Biochemist: The target is a PDZ domain of the Drosophila melanogaster Inactivation-no-after-potential D protein: MVTLDKTGKKSFGICIVRGEVKDSPNTKTTGIFIKGIVPDSPAHLCGRLKVGDRILSLNGKDVRNSTEQAVIDLIKEADFKIELEIQTFD

The starting binder is a nanobody: ELQLVESGGGLVQAGGSLTVSCAASGRTSSIKVMGWSRQAPGKERELVAVIVRGIITFYADTVKGRFTISRDNAKNTLYLQMNSLKPEDTAMYYCAASRVLSSNFAYWGQGTQVTVSG

Computed backbone of the complex, before any changes:
Amino acid sequence: MVTLDKTGKKSFGICIVRGEVKDSPNTKTTGIFIKGIVPDSPAHLCGRLKVGDRILSLNGKDVRNSTEQAVIDLIKEADFKIELEIQTFD
Amino acid sequence: ELQLVESGGGLVQAGGSLTVSCAASGRTSSIKVMGWSRQAPGKERELVAVIVRGIITFYADTVKGRFTISRDNAKNTLYLQMNSLKPEDTAMYYCAASRVLSSNFAYWGQGTQVTVSG
Repeated sequence: MVTLDKTGKKSFGICIVRGEVKDSPNTKTTGIFIKGIVPDSPAHLCGRLKVGDRILSLNGKDVRNSTEQAVIDLIKEADFKIELEIQTFD
Repeated sequence: ELQLVESGGGLVQAGGSLTVSCAASGRTSSIKVMGWSRQAPGKERELVAVIVRGIITFYADTVKGRFTISRDNAKNTLYLQMNSLKPEDTAMYYCAASRVLSSNFAYWGQGTQVTVSG
């Protein structure tokens, strides 16, 4: 669970996209992945987020099957704090 | 130093398919992210496809479902399979890489031209 606070900032500093992770030769899991982190943003300074991380939930809402735009809208509607449930891959 | 060399570009009819390749040489073991970008004449460079750690992929909306990125670690080669090509896919295609988990690439190839005739 990662919390970002954008107080005094323009944004949380995460860029997201629907992407895939390869689970096996014949199976892939789709989801919302971090495609970019804005330098000097809350996301960058927190140090707990990386390109390729998958977002499982945002403020308690499951976003595994959400569209990119739905997640973008949730981020825009959020107050100065968001809580992210993150899955990291090695 | 890390070097990237693209190949496989050419002329193809709309609806056709083409695979472009990118050979990586030098210190390749520390590469975390690879991808393809493209630039059409008079337009800004556009990120097309990204592969993170060889297992996570994502694509620009304009190519999703038509293009497939893959990486052969044994050959240190990145591929972009392009299907159902359209005239608007015409561009110079660049291979790119990063040693950190970022899509802000530090290493770029010279590019390979793909031209789709309609």

How does it sit on the target?

Structural biologist: All structures and binding effects here are computed, not measured. Numbering is sequential along each chain, without an antibody scheme.

CDR2 supplies most of the interface. Its Ile55 and Thr57 form backbone hydrogen bonds with Lys22 and Glu20 on a target strand, while its Val52, Arg53, Ile56 and Phe58 rest against the surrounding surface. In CDR3, Leu101 meets target Lys50 and Ser103 meets target Lys35. Framework Lys64 forms a salt bridge with Glu68 on a target helix, with the binder's like-charged Asp61 nearby.

Biochemist: Binder Ile56 lies against target Val21, Phe33, Gly52 and Phe89. Could Ile56 to Tyr cost the binder some of its grip?

Structural biologist: Yes, the predicted grip loosens greatly, so the starting design stays. The mutant has no reliable bound arrangement. A large ring with a polar tip probably fits poorly into this hydrophobic patch.

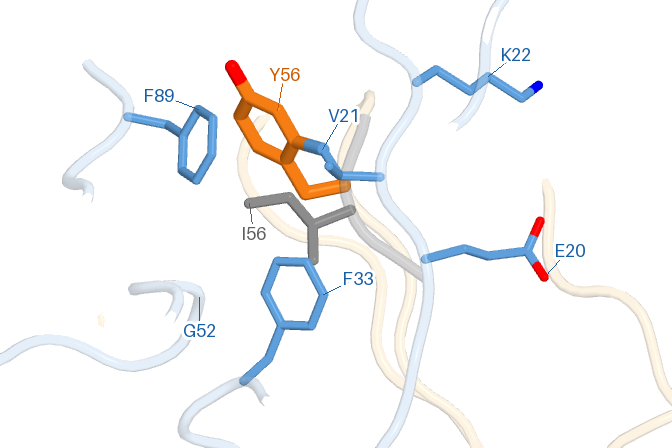
Ile56 to Tyr, with the old side chain gray, the new one orange, and target residues including Val21, Phe33 and Phe89 blue. These views use one predicted model apiece and draw its polar contacts as dashes; the description keeps to bonds found in a majority of the models.

Biochemist: In CDR3, Leu101 touches Lys50 on a target loop. Does Leu101 to Tyr make the binder less effective?

Structural biologist: No, it is predicted to bind more effectively, and this becomes the best design so far. Tyr101 keeps the Lys50 contact and adds a backbone hydrogen bond with target Val51. Its flat ring may offer a better surface for the lysine's hydrocarbon stem.

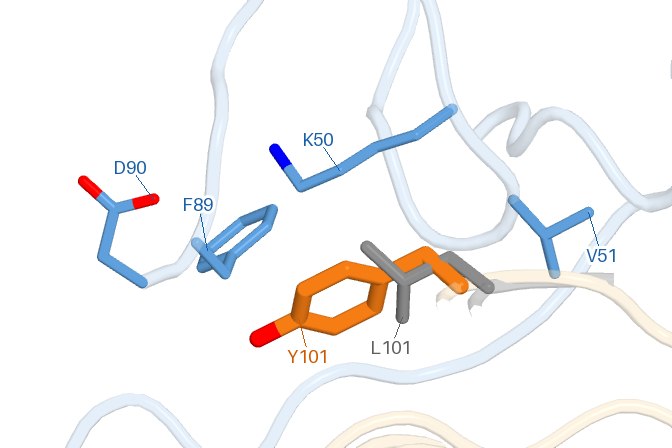
Leu101 to Tyr, with target Lys50, Val51, Phe89 and Asp90.

Biochemist: Binder Ile55 now touches target Val21 and Phe89, besides its backbone bond with Lys22. What is expected of Ile55 to Trp, relative to the best design so far?

Structural biologist: Binding is likely to be severely impaired, and the edit is dropped. No convincing complex emerges, perhaps because the bulky indole cannot fit while the two backbones stay paired.

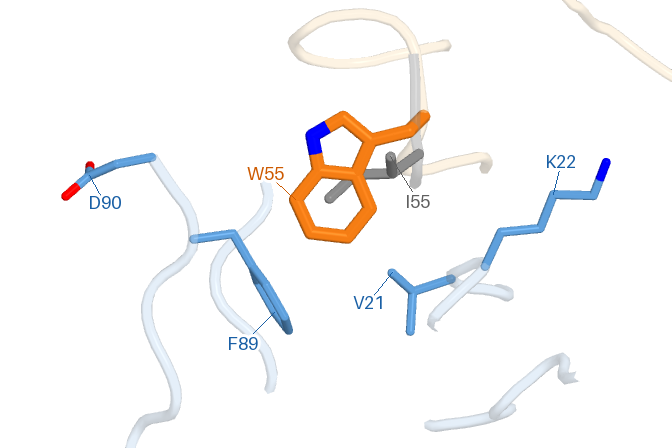
Ile55 to Trp, with target Val21, Lys22 and Phe89.

Biochemist: If the edit were Ile56 to Arg, where the binder meets target Val21, Phe33, Gly52 and Phe89, would binding suffer?

Structural biologist: Yes, predicted binding suffers badly, so Ile56 stays. The mutant cannot be placed with confidence. Burying a long, charged side chain among nonpolar groups is probably too costly.

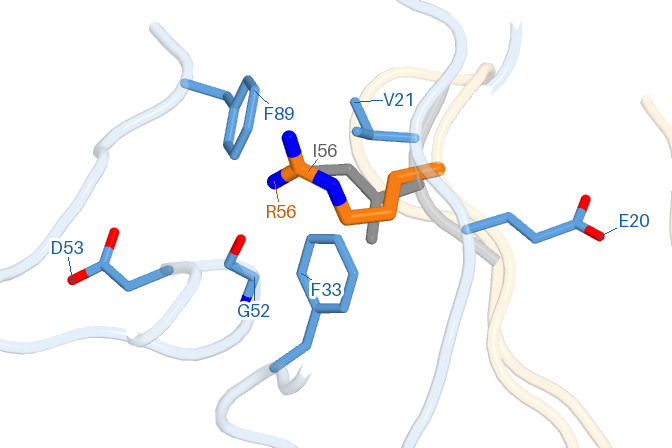
Ile56 to Arg, laid onto the earlier design's pose, with target Val21, Phe33, Asp53 and Phe89.

Biochemist: With Tyr101 now in the binder, does Ile56 to Tyr at that same patch compromise recognition of the target?

Structural biologist: Yes, modelled recognition is again heavily compromised, and the edit is rejected. There is still no dependable pose, which suggests that the gain in CDR3 cannot offset a poor fit in CDR2.

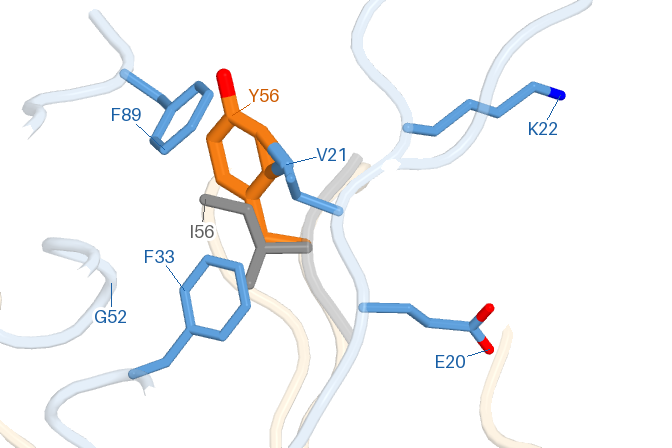
Ile56 to Tyr, with target Val21, Phe33, Gly52 and Phe89.

Biochemist: Binder Thr57 pairs its backbone with that of target Glu20. Would you rate Thr57 to Ile as positive, negative or null for affinity?

Structural biologist: Negative, by the prediction, so Thr57 remains. Isoleucine keeps the backbone bond and adds packing against target Glu20 and Lys22, but binder Ile55 and Ile56 both lose touch with target Val21. The new contacts may come at the price of shifting those neighbours.

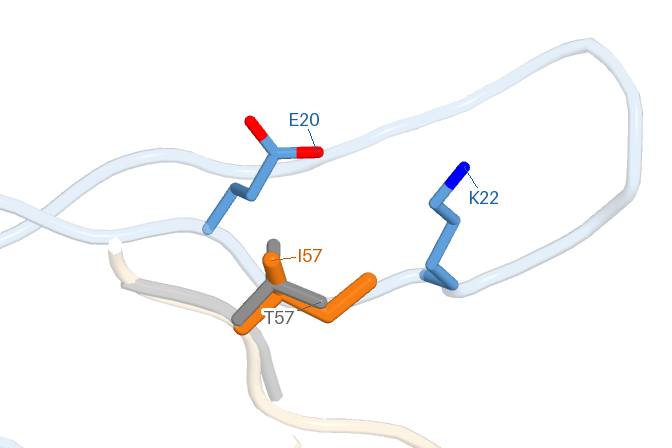
Thr57 to Ile, with target Glu20 and Lys22.

Biochemist: Tyr59 in CDR2 only grazes target Val17. Could Tyr59 to Ile weaken the binder's hold?

Structural biologist: Yes, the computed hold weakens sharply, and Tyr59 is kept. The mutant finds no clear placement. So light a contact does not explain the loss, though the ring might support the binder's own shape.

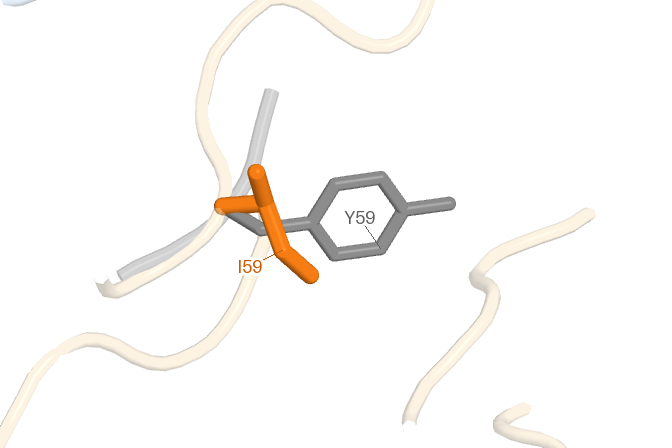
Tyr59 to Ile, laid onto the earlier design's pose, with no target residue close enough to draw.

Biochemist: Ser103 in CDR3 hydrogen-bonds to the backbone of target Lys35. Does Ser103 to Leu render the binder less effective?

Structural biologist: No, it is expected to be more effective, and Leu103 joins Tyr101 in the best design so far. Leucine trades the hydrogen bond for packing against Lys35, and Tyr101 loses its backbone bond with target Val51. Nonpolar surface beside the lysine's stem seems to outweigh those losses.

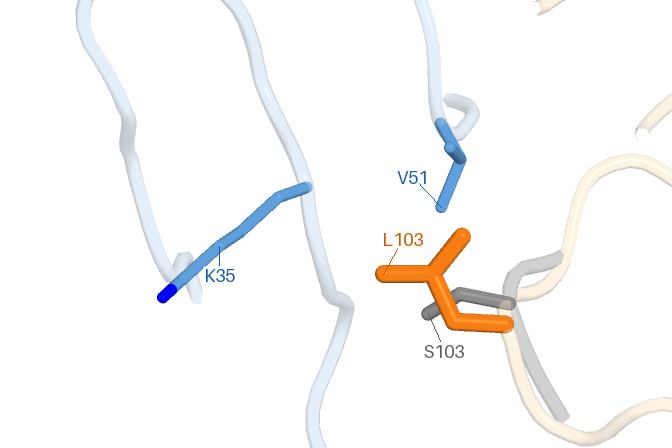
Ser103 to Leu, with target Lys35 and Val51.

Biochemist: Binder Ile56 still sits against target Val21, Phe33, Gly52 and Phe89. What is the expected outcome of Ile56 to Val?

Structural biologist: Binding is likely comparable to the best design so far, which keeps Ile56. Valine holds on to Val21, Phe33 and Phe89 but not Gly52, and binder Ile55 slips off Val21. Set beside tyrosine and arginine, this suggests that the patch suits a compact aliphatic side chain.

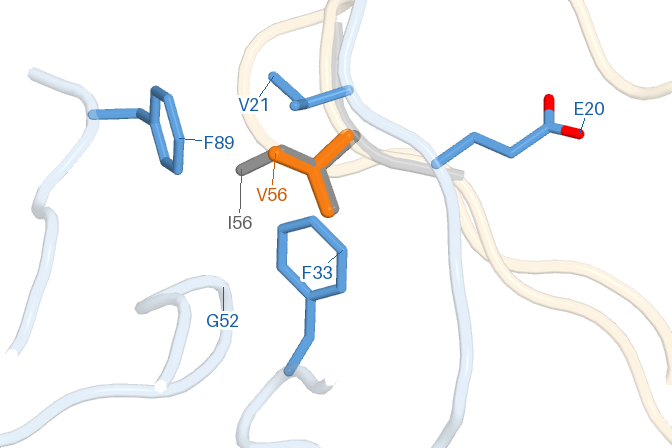
Ile56 to Val, with target Val21, Phe33, Gly52 and Phe89.

Biochemist: Arg99 in CDR3 makes no consistent contact with the target. Would binding suffer with Arg99 to Leu?

Structural biologist: No, it is predicted to hold steady, and the edit is not carried forward. Leucine makes no lasting contact either, which probably explains why removing the charge matters so little.

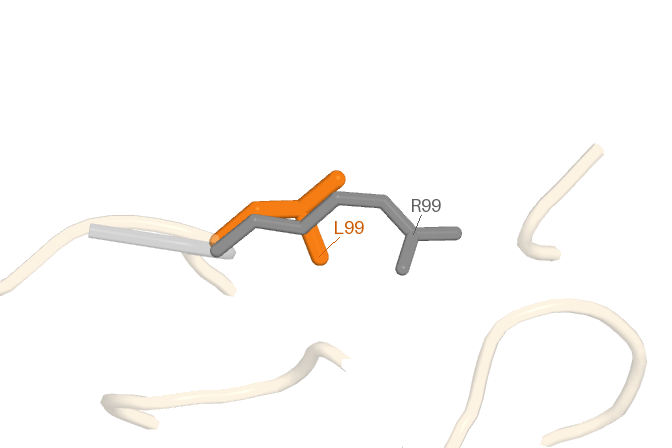
Arg99 to Leu, with no target residue close enough to draw.

Biochemist: Binder Ile55 leans on target Val21 and Phe89 and pairs with the Lys22 backbone. Does Ile55 to Val compromise recognition?

Structural biologist: Yes, predicted recognition is poorer, so Ile55 stays. The backbone bond survives, but both packing contacts go. Valine appears too short here, whereas tryptophan is probably too large.

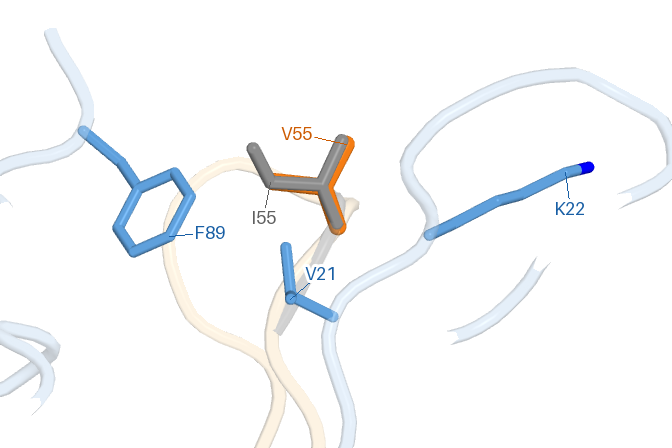
Ile55 to Val, with target Val21, Lys22 and Phe89.

Biochemist: Arg53 in CDR2 now lies against the target's terminal Asp90 and hydrogen-bonds to its backbone. Is Arg53 to Asn positive, negative or null for affinity?

Structural biologist: Positive, as modelled, and Asn53 enters the best design so far. It bonds to the backbone of target Phe89 instead. A short amide may make such a bond with less loss of freedom than a long, flexible arginine.

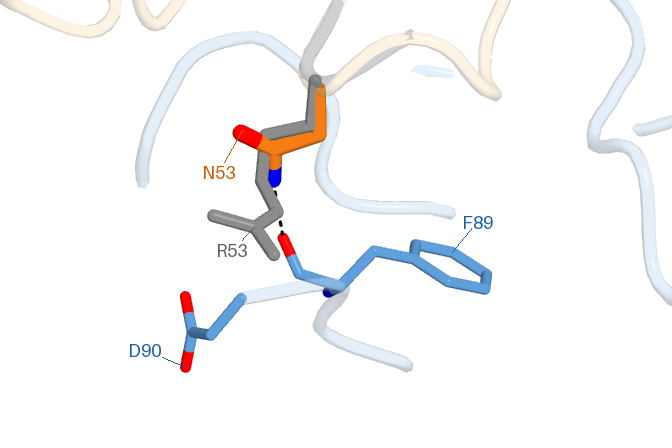
Arg53 to Asn, with target Phe89 and Asp90.

Biochemist: Binder Leu103 rests on target Lys35. Could Leu103 to Ile cost some grip?

Structural biologist: No, the predicted grip stays about as before, and Leu103 is retained. Isoleucine only brushes target Lys35 and Val51, so nonpolar character may count for more here than the exact packing.

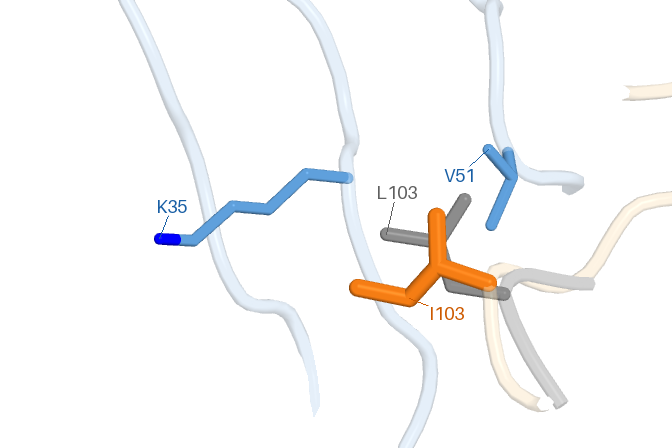
Leu103 to Ile, with target Lys35 and Val51.

Biochemist: Binder Tyr101 lies along target Lys50. Does the reversal, Tyr101 to Leu, make the binder less effective?

Structural biologist: Yes, it is computed to be less effective, so Tyr101 stays. Leucine still touches Lys50. Since tyrosine is preferred even without its backbone bond to target Val51, its advantage probably lies in the side chain itself.

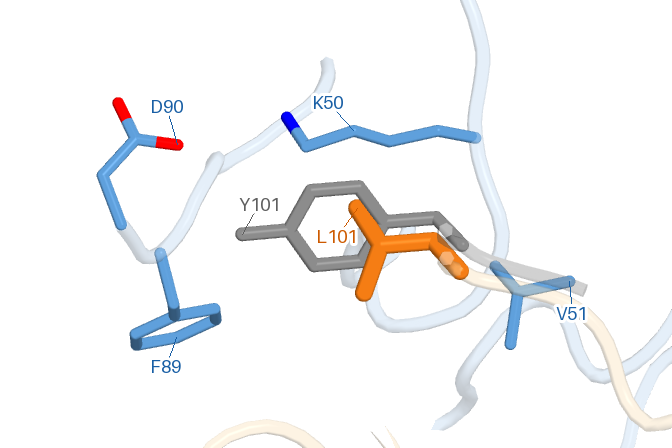
Tyr101 to Leu, with target Lys50, Val51, Phe89 and Asp90.

Biochemist: At that same contact with target Lys50, how is Tyr101 to Ile expected to compare with the best design so far?

Structural biologist: Binding is likely to be greatly impaired, and the edit is set aside. Isoleucine touches both Lys50 and Val51 on the target, so the contacts alone do not account for the drop. Branching next to the backbone may suit this loop less well than leucine's shape or a flat ring.

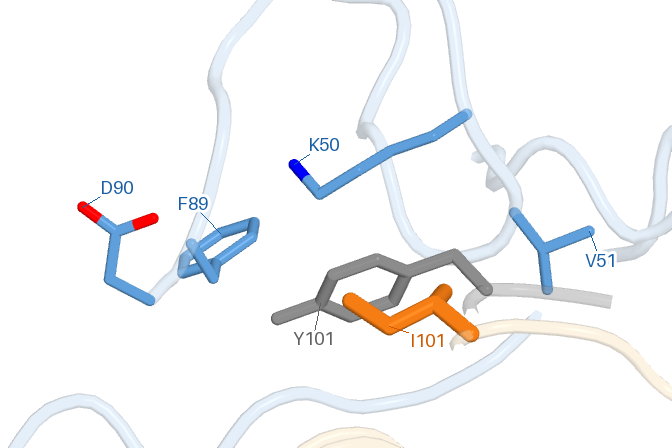
Tyr101 to Ile, with target Lys50, Val51, Phe89 and Asp90.

Biochemist: Phe58 in CDR2 nestles against Val17 and Lys35 on the target's strands. If Phe58 to Tyr were made, would binding suffer?

Structural biologist: Yes, modelled binding suffers greatly, so Phe58 remains. Tyrosine touches the same residues, which leaves the cause uncertain. Its added hydroxyl may be crowded, or shielded from water without a hydrogen-bond partner.

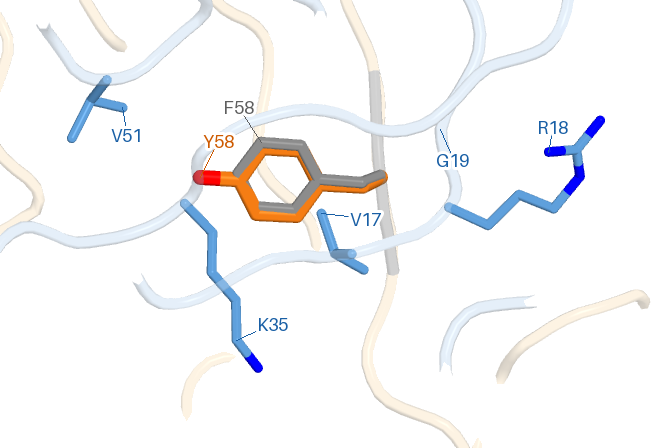
Phe58 to Tyr, with target Val17, Arg18, Gly19 and Lys35.

Biochemist: Val52 in CDR2 makes only glancing contact with target Val51 and Gly52. Does Val52 to Gln compromise recognition?

Structural biologist: Yes, predicted recognition falls steeply, and Val52 is kept. No trustworthy bound structure results. There may be too little room beside this target loop for a longer, polar side chain.

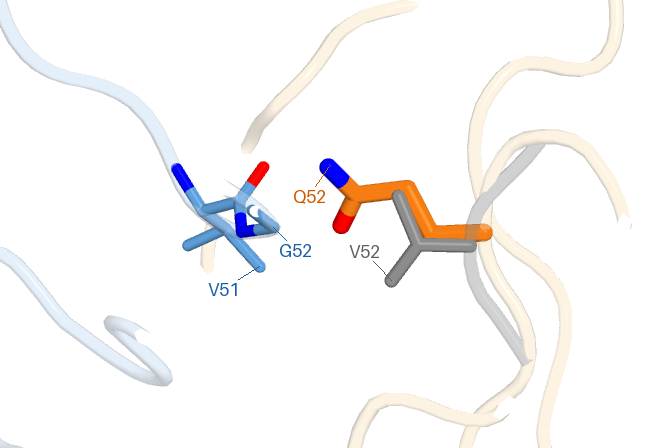
Val52 to Gln, laid onto the earlier design's pose, with target Val51 and Gly52.

Biochemist: Which design is best overall?

Structural biologist: The one combining Arg53 to Asn, Leu101 to Tyr and Ser103 to Leu. It is predicted to bind far better than the start, with a confidently modelled interface. Its sequence is: ELQLVESGGGLVQAGGSLTVSCAASGRTSSIKVMGWSRQAPGKERELVAVIVNGIITFYADTVKGRFTISRDNAKNTLYLQMNSLKPEDTAMYYCAASRVYSLNFAYWGQGTQVTVSG

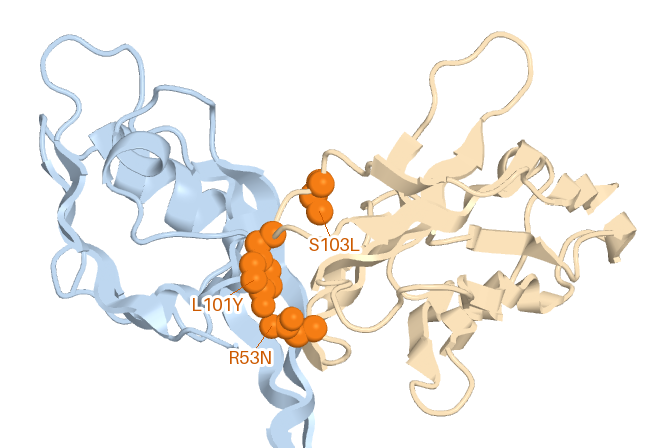
The whole final complex, with the target pale blue, the binder pale orange, and the side chains that differ from the start as orange spheres.

Biochemist: What does this target want from a binder?

Structural biologist: The predictions favor a CDR2 that pairs its backbone with target Glu20 and Lys22 and presents closely fitting hydrophobic side chains. That means isoleucine at binder position 55, isoleucine or valine at 56 against target Val21, Phe33 and Phe89, and phenylalanine at 58 against target Val17 and Lys35. Around this core, they favor asparagine at 53 for the target's Phe89 backbone, tyrosine at 101 against target Lys50, and leucine or isoleucine at 103 beside target Lys35. The framework salt bridge to target Glu68 persists, but no mutant tests it.

They argue against bulky or charged residues at binder position 56, shrinking or greatly enlarging 55, a hydroxyl on the ring at 58, and aliphatic replacements at 101. They also favor keeping the binder's Val52, Thr57 and Tyr59, even though those side chains make little direct contact with the target.